Nanobody design against a HicA family toxin

The target is a type II toxin-antitoxin system HicA family toxin, with this sequence: MKIPRNIIGSQLATLLEVYGYKVTRQIGSHIRLTTQKNGDHHITIPLHKAIHIGTLNNILKAISDHLEIDKETLVDELFSAR

The starting nanobody, numbered sequentially and not by an antibody scheme, is: QVQLQESGGGLVQAGESLRLSCAASGGTFSIYQMGWFRQAPGKEREFVASILLRGGYTYAMDFVKGRFTISRDNSKNTLYLQMNSLKPEDTAVYYCAASRSVIDPEEEELYDYWGQGTQVTVSS

Structure prediction before any mutation:
């Protein structure tokens, strides 16, 4: 499944709400999202800019590991119409 | 409180190798990402390499690729930077940094904890 190359941090934050991620801190132009689903977990993303593709891949892998969801399944649920 | 302590710096000759260590203590189960930065005299601090502690994914800047390797031990409490083929331009204070969050590793303002630094000096 294809990971978007130009997703803006606010768009990703919205998509991650279904996994319990909420904004818990702002650090300059970045926001920290925290979920308590399967324990506390934090990610930090730029609010108004596209997320660098390498960082996005790392974030998705980290979420996958934390929630114990297969990464391909996570990507499908977040980004796929198909 | 998470504390980071670098060690392993010193004086070496060009072409030699050095391994830096960063020991993390206090609340380390909350650390998700660690990295190395360096600051040469008269220059701004710059990112070198990072690792995600879960999964072990690494990222390094092009200017060190093939020469520096970031890694951690099996306990995940010690971070390493193996520096091979050292050059005089690698002379800097090297800093270990850690975040309670998965972050863009190049953005130093996003790291929550910093060590005091260890000096690496490479002579010709």
């Amino acid at each position: 499944m294809k990971i978007p190359r130009n997703i803006i941090g606010s768009q990703l934050a919205t998509l991650l709400e279904v996994y319990g991620y909420k904004v818990t801190r702002q650090i300059g132009s970045h926001i920290r999202l925290t979920t308590q689903k399967n324990g506390d977990h934090h990610i930090t993303i730029p609010l108004h800019k596209a997320i660098h593709i390498g960082t996005l891949n790392n974030i998705l892998k980290a979420i996958s590991d934390h929630l114990e969801i297969d990464k391909e399944t996570l990507v499908d649920e977040l980004f796929s119409a198909r | 409180q998470v504390q980071l302590q670098e060690s392993g710096g010193g004086l070496v000759q060009a072409g030699e190798s050095l391994r830096l260590s960063c020991a993390a203590s206090g609340g380390t189960f909350s650390i998700y990402q660690m990295g190395w930065f360096r600051q040469a005299p008269g220059k701004e601090r710059e990112f070198v390499a990072s690792i995600l502690l879960r999964g072990g994914y690494t990222y390094a800047m092009d200017f060190v690729k093939g020469r520096f390797t970031i890694s951690r031990d099996n306990s995940k409490n010690t971070l390493y930077l193996q520096m091979n083929s050292l050059k005089p331009e690698d002379t800097a204070v090297y800093y270990c940094a850690a975040s309670r969050s998965v972050i863009d590793p190049e953005e130093e303002e996003l790291y929550d904890y910093w060590g005091q630094g260890t000096q690496v000096t490479v002579s010709s």

All structures here are computed, and every gain or loss in binding is a prediction from the modelled interface, not a measurement.

The first candidate is D104N, in the binder's CDR3, where Asp104 only grazes the target's Thr44 and Thr55. The change is expected to hurt badly, so the starting design remains the reference. With asparagine, the nanobody has no reliable modelled placement on the target. The sparse contacts do not explain this, although the negative charge may matter, or the aspartate may help shape the loop.

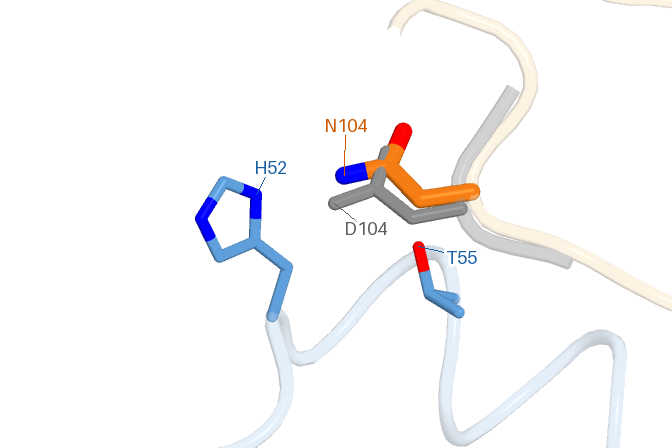
D104N near the target's His52 and Thr55, with the old side chain in gray, the new one in orange and target residues in blue. These views use one predicted model apiece and draw its polar contacts as dashes; the discussion ignores those that don't recur across predictions.

L110I alters a CDR3 leucine that rests against Ile27, His30 and Thr44 on the target's strands. This is predicted to be harmful, and the leucine stays. Isoleucine still meets His30 and Thr44 but loses Ile27. The two side chains are equally large, so shape is the likely issue: isoleucine branches next to the backbone, whereas leucine carries its branch farther out, where it can span the patch.

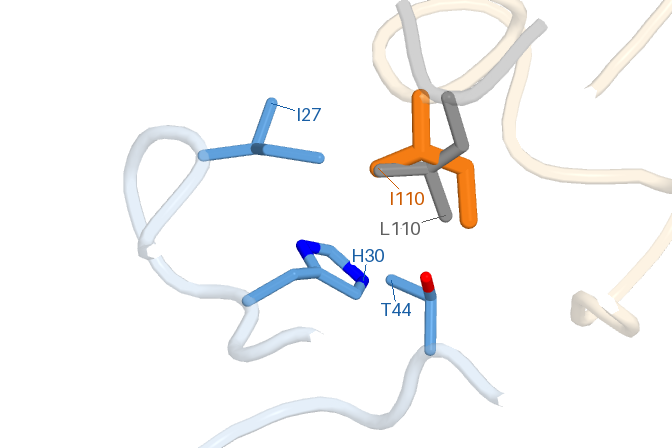
L110I with the target's Ile27, His30 and Thr44.

L110G removes the same side chain, which covers the target's Ile27, His30 and Thr44. The predicted harm is large, and the change is dropped. No dependable binding arrangement emerges. Glycine offers the patch no nonpolar surface and probably loosens the loop as well. Together with the isoleucine result, this suggests that both the bulk and the reach of leucine count.

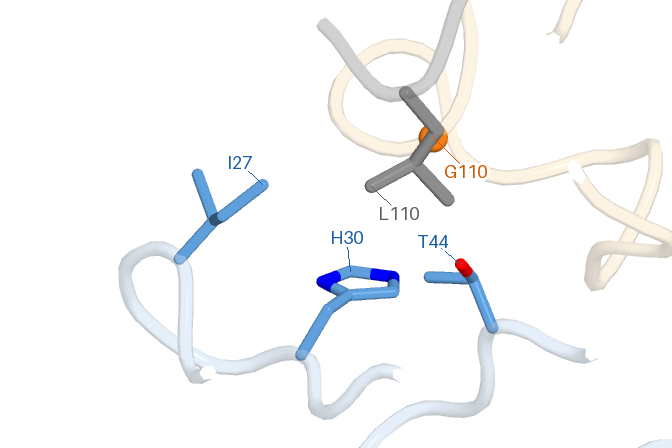
L110G with the target's Ile27, His30 and Thr44.

I103Y puts an aromatic ring in place of a CDR3 isoleucine that lies against the target's Thr44. It is expected to hurt severely and is not kept. The complex can no longer be modelled with confidence, so there are no new contacts to interpret. Tyrosine may be too large here, or losing a beta-branched residue may unsettle the extended stretch of CDR3 that runs along the target's strand.

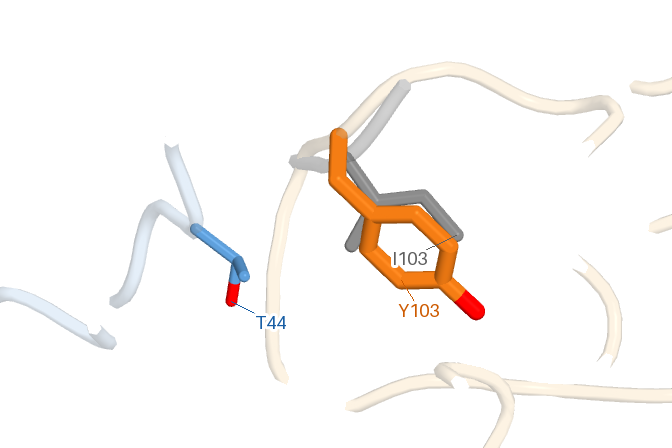
I103Y beside the target's Thr44.

R100I changes a CDR3 arginine that makes only glancing contact with the target's Arg32 and His42. The substitution is predicted to be helpful, and this candidate becomes the reference. Isoleucine settles against both residues. The old side chain placed a positive charge near a target arginine, so the gain plausibly comes from relieving that repulsion, perhaps aided by closer nonpolar contact.

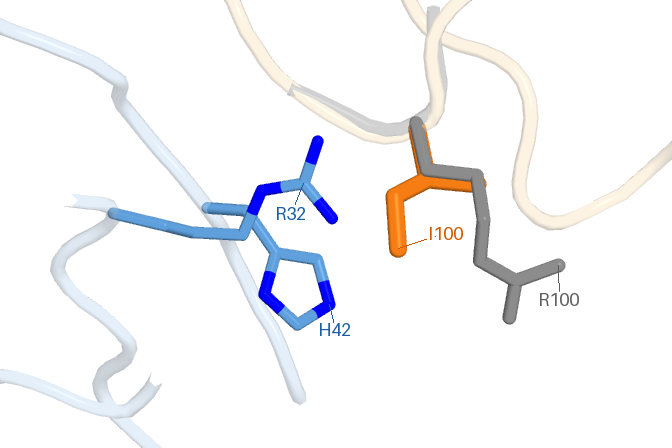
R100I with the target's Arg32 and His42.

With Ile100 in place, L52Q changes a CDR2 leucine that leans on Asn58 in the target's helix. The prediction is that it is harmless but brings no benefit, and the reference holds. Glutamine hardly reaches Asn58, while the binder's Arg54 picks up a hydrogen bond to the backbone of the target's Asp65. These shifts may offset each other, or the leucine contact may simply be worth little.

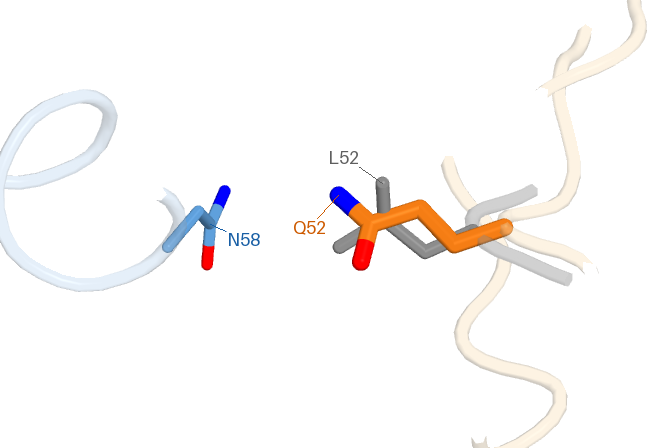
L52Q beside the target's Asn58.

D112Y replaces the CDR3 aspartate that forms salt bridges with the target's Arg25 and Arg32. This one is expected to hurt greatly, and Asp112 is retained. Tyrosine finds no lasting partner on the target. The binder's Ile100 also loses the target's His42, and its Ile103 loses Thr44. New contacts from the binder's Tyr32 to His42 and from its Val102 to Ala62 do not compensate. The carboxylate probably anchors this end of the loop to the arginine pair, a job that a neutral ring cannot take over.

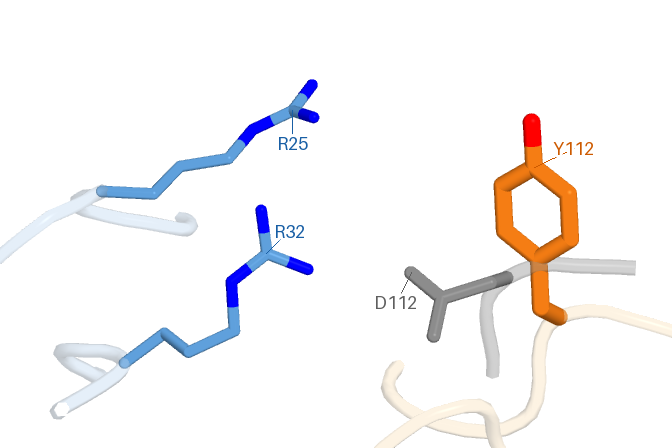
D112Y with the target's Arg25 and Arg32.

I100Y revisits the binder's Ile100, which sits against the target's Arg32 and His42. It is expected to make little difference, so isoleucine is carried on. Tyrosine keeps both contacts and adds hydrogen bonds to the target's Arg25 and Arg32. The backbone of the binder's Leu110 also bonds to Arg32, while its Ser101 loses side-by-side contact with the target's Ile43. The additional hydrogen bonds bring no net gain. That two such different neutral residues fare alike supports the idea that shedding the arginine's charge is what matters most.

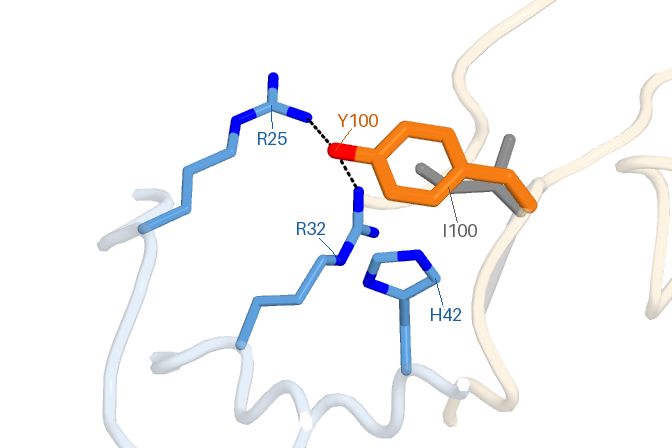
I100Y with the target's Arg25, Arg32 and His42.

S101M changes a closely engaged CDR3 residue. Ser101 nestles against the target's His42 and Ile43, and hydrogen bonds to the backbone of His42, Ile43 and Thr44 as well as to the Thr44 side chain. Methionine is predicted to be very harmful and is set aside. The nanobody is left without a credible docked position. A long side chain with no hydroxyl probably cannot fit so near the strand or satisfy its polar groups.

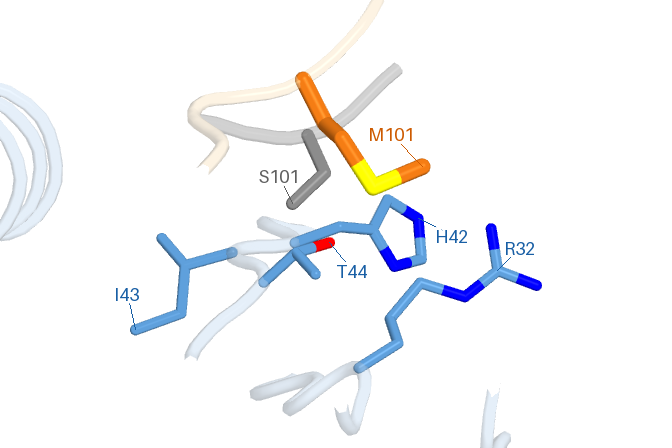
S101M with the target's Arg32, His42, Ile43 and Thr44.

E109M swaps a CDR3 glutamate that just brushes the target's Ile27. The change is predicted to be neutral, leaving the reference as it is. Methionine does make fuller contact with Ile27, as suits a nonpolar side chain. The position probably lies at the rim of the interface, where neither this added contact nor the original charge counts for much.

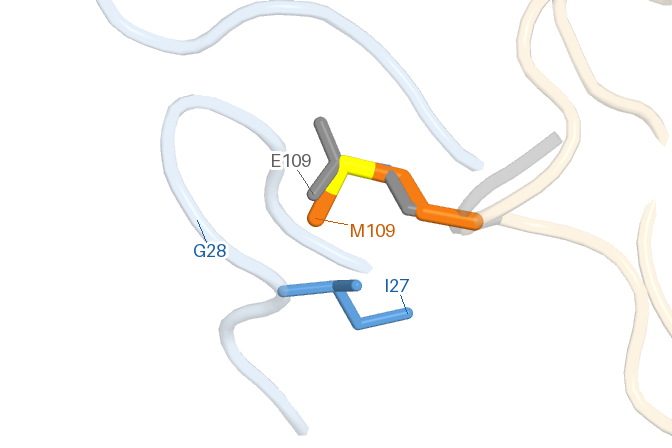
E109M near the target's Ile27 and Gly28.

L52I returns to the CDR2 leucine that contacts the target's Asn58. It is expected neither to help nor to hurt, and is not adopted. Isoleucine preserves the Asn58 contact, though the binder's Val102 slips away from the target's Ile43. The same swap is costly at binder position 110, so position 52 seems much less particular about branching.

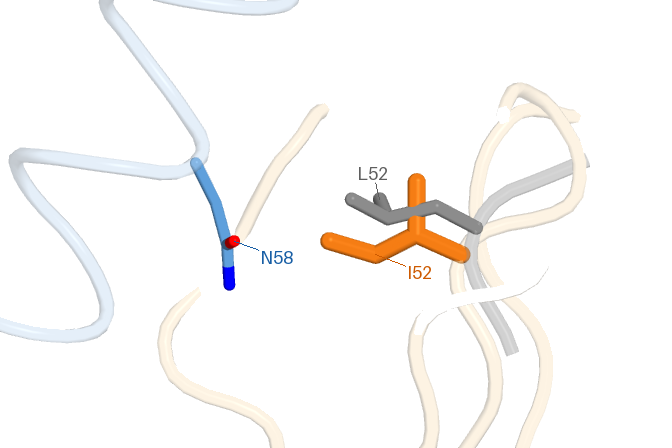
L52I beside the target's Asn58.

L52F tries an aromatic side chain in place of that leucine, again opposite the target's Asn58. Phenylalanine is expected to help, and the reference now carries R100I+L52F. The ring keeps the Asn58 contact. Elsewhere, the binder's Tyr32 gains a hydrogen bond to the target's His41 and a contact with Ala62, its Asp104 gains a hydrogen bond to His30, and its Ile100 loses the target's Arg32. Since glutamine and isoleucine do no better than leucine, the broad, flat ring may sit better on the helix and adjust how the whole nanobody is seated.

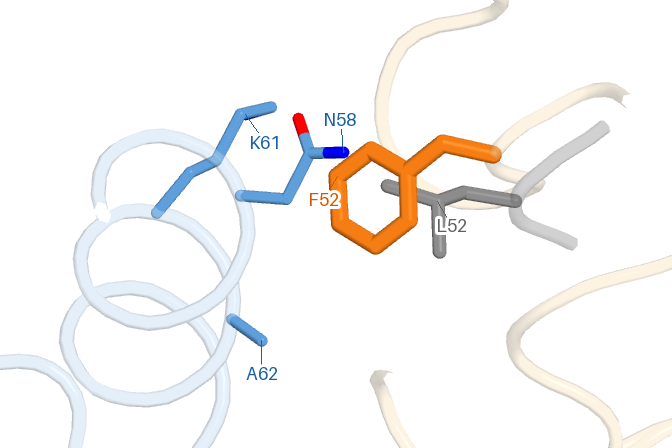
L52F with the target's Asn58, Lys61 and Ala62.

Y32E changes the binder's CDR1 tyrosine, which in this reference hydrogen bonds to the target's His41 and lies against both His41 and Ala62. The change is predicted to be helpful and joins the other two in the reference. Glutamate keeps the hydrogen bond to His41 and gives up the ring's contacts. The binder's Phe52 now reaches Ala62, and its Arg54 rests on Ala62 and Asp65. Removing the ring may let CDR2 close onto the helix, and a carboxylate is a suitable partner for histidine, but the two effects cannot be separated here.

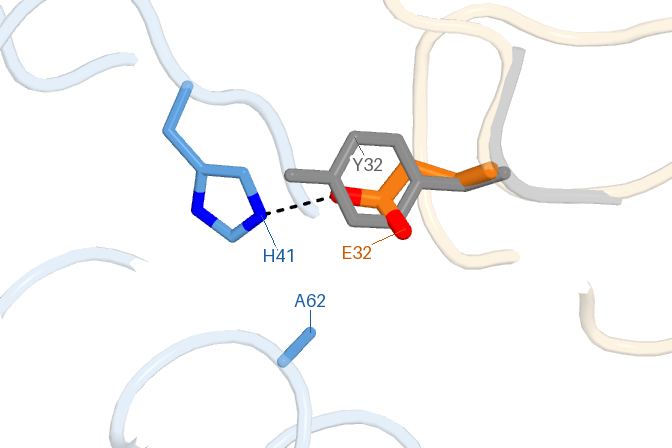
Y32E with the target's His41 and Ala62.

E107Q takes the charge off a CDR3 glutamate that has only marginal contact with the target's His30. No appreciable effect is predicted, and the glutamate stays. Glutamine skims His30 in the same way, which suggests that this charge contributes little. The similar acid-to-amide change at binder position 104 is very damaging in the predictions, so faint contact alone does not show that a residue is dispensable.

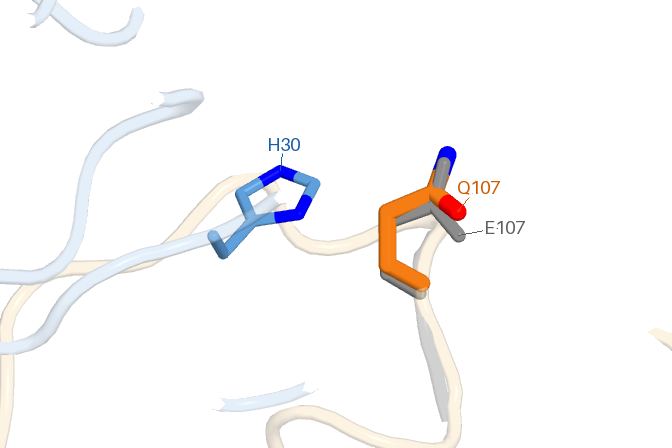
E107Q beside the target's His30.

V102F enlarges a CDR3 valine whose backbone hydrogen bonds to the backbone of the target's His42 and Thr44. Its side chain fits among the target's Ile43, Asn58 and Ile59, between strand and helix. The change is expected to hurt a great deal, and valine is kept. Phenylalanine holds all of these contacts and adds Ala62. However, the binder's Glu32 loses its hydrogen bond to His41, and its Phe52 loses Asn58 and Lys61. The ring probably overfills the space and props CDR1 and CDR2 away from the target.

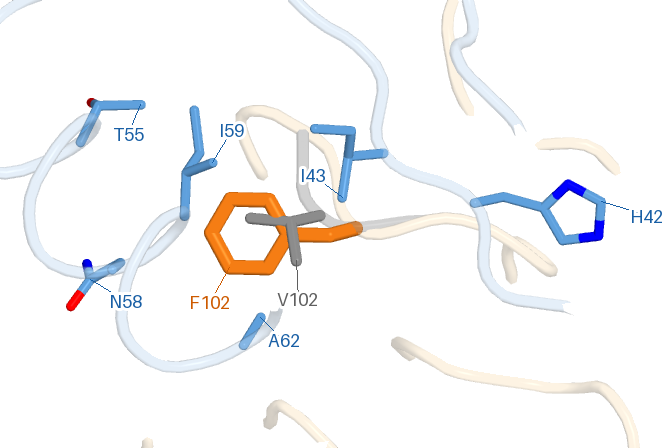
V102F with the target's His42, Ile43, Thr55, Asn58, Ile59 and Ala62.

S101D places an acid at the binder's Ser101, which in this reference touches the target's Arg32, His42 and Ile43 and hydrogen bonds along the strand from His42 to Thr44. Aspartate is predicted to be strongly harmful, so the reference is unchanged. It forms a salt bridge with Arg32, contacts His42, Ile43 and Thr44, and keeps a hydrogen bond to Thr44, but the serine's bonds to the target backbone disappear. The binder's Val102 loses its backbone bond to His42 and its contact with Ile43, and Ile100 loses His42. New contacts from the binder's Tyr57 to the target's Gly54 and Asn58, and from Glu107 to His30, do not make up for this. As with methionine, the likely problem is the loss of a small hydroxyl that can donate a hydrogen bond close to the strand.

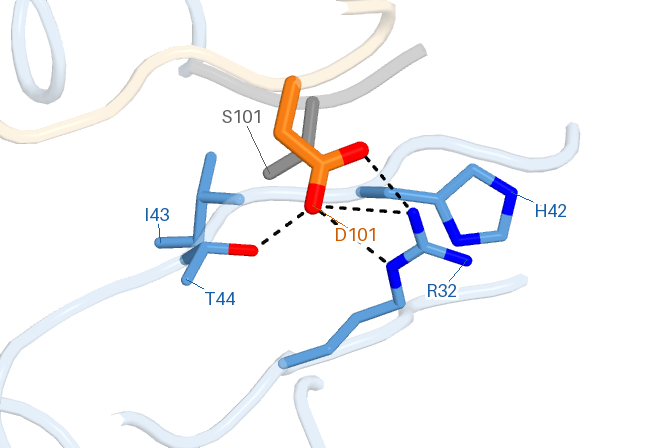
S101D with the target's Arg32, His42, Ile43 and Thr44.

The best design overall is Y32E+L52F+R100I, which has a confidently modelled interface and is predicted to bind far better than the starting nanobody. Its sequence is: QVQLQESGGGLVQAGESLRLSCAASGGTFSIEQMGWFRQAPGKEREFVASIFLRGGYTYAMDFVKGRFTISRDNSKNTLYLQMNSLKPEDTAVYYCAASISVIDPEEEELYDYWGQGTQVTVSS

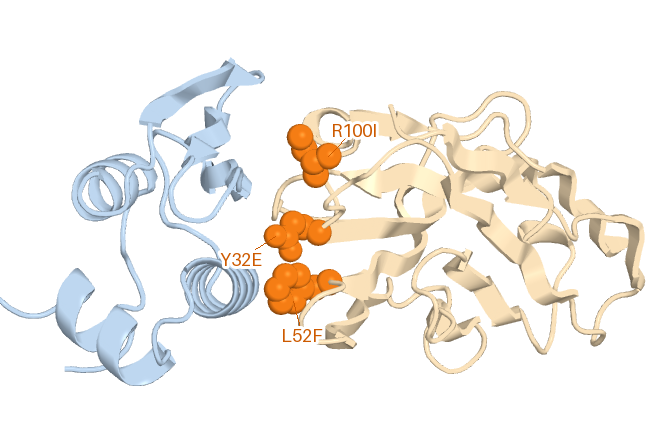
The final complex, with the target in pale blue, the binder in pale orange and the side chains that differ from the start as orange spheres.

The predictions favor a binder whose CDR3 pairs closely with the target's His42 to Thr44 strand. That calls for serine at binder position 101 and compact, branched side chains like Val102 and Ile103 after it. Leu110 should cover the target's Ile27, His30 and Thr44, and Asp112 should face the target's Arg25 and Arg32. Asp104 is also worth preserving, although its role is unclear.

Around that core, the predictions favor a neutral residue such as isoleucine or tyrosine at binder position 100, phenylalanine at 52 against the target helix, and, alongside that phenylalanine, glutamate at 32 opposite the target's His41. Binder positions 107 and 109 tolerate the neutral replacements tried. The features to avoid are a positive charge beside the target's Arg32, aromatic bulk at binder positions 102 and 103, a shorter reach at 110, and any new contact or salt bridge that costs the hydrogen bonds to the target's strand backbone.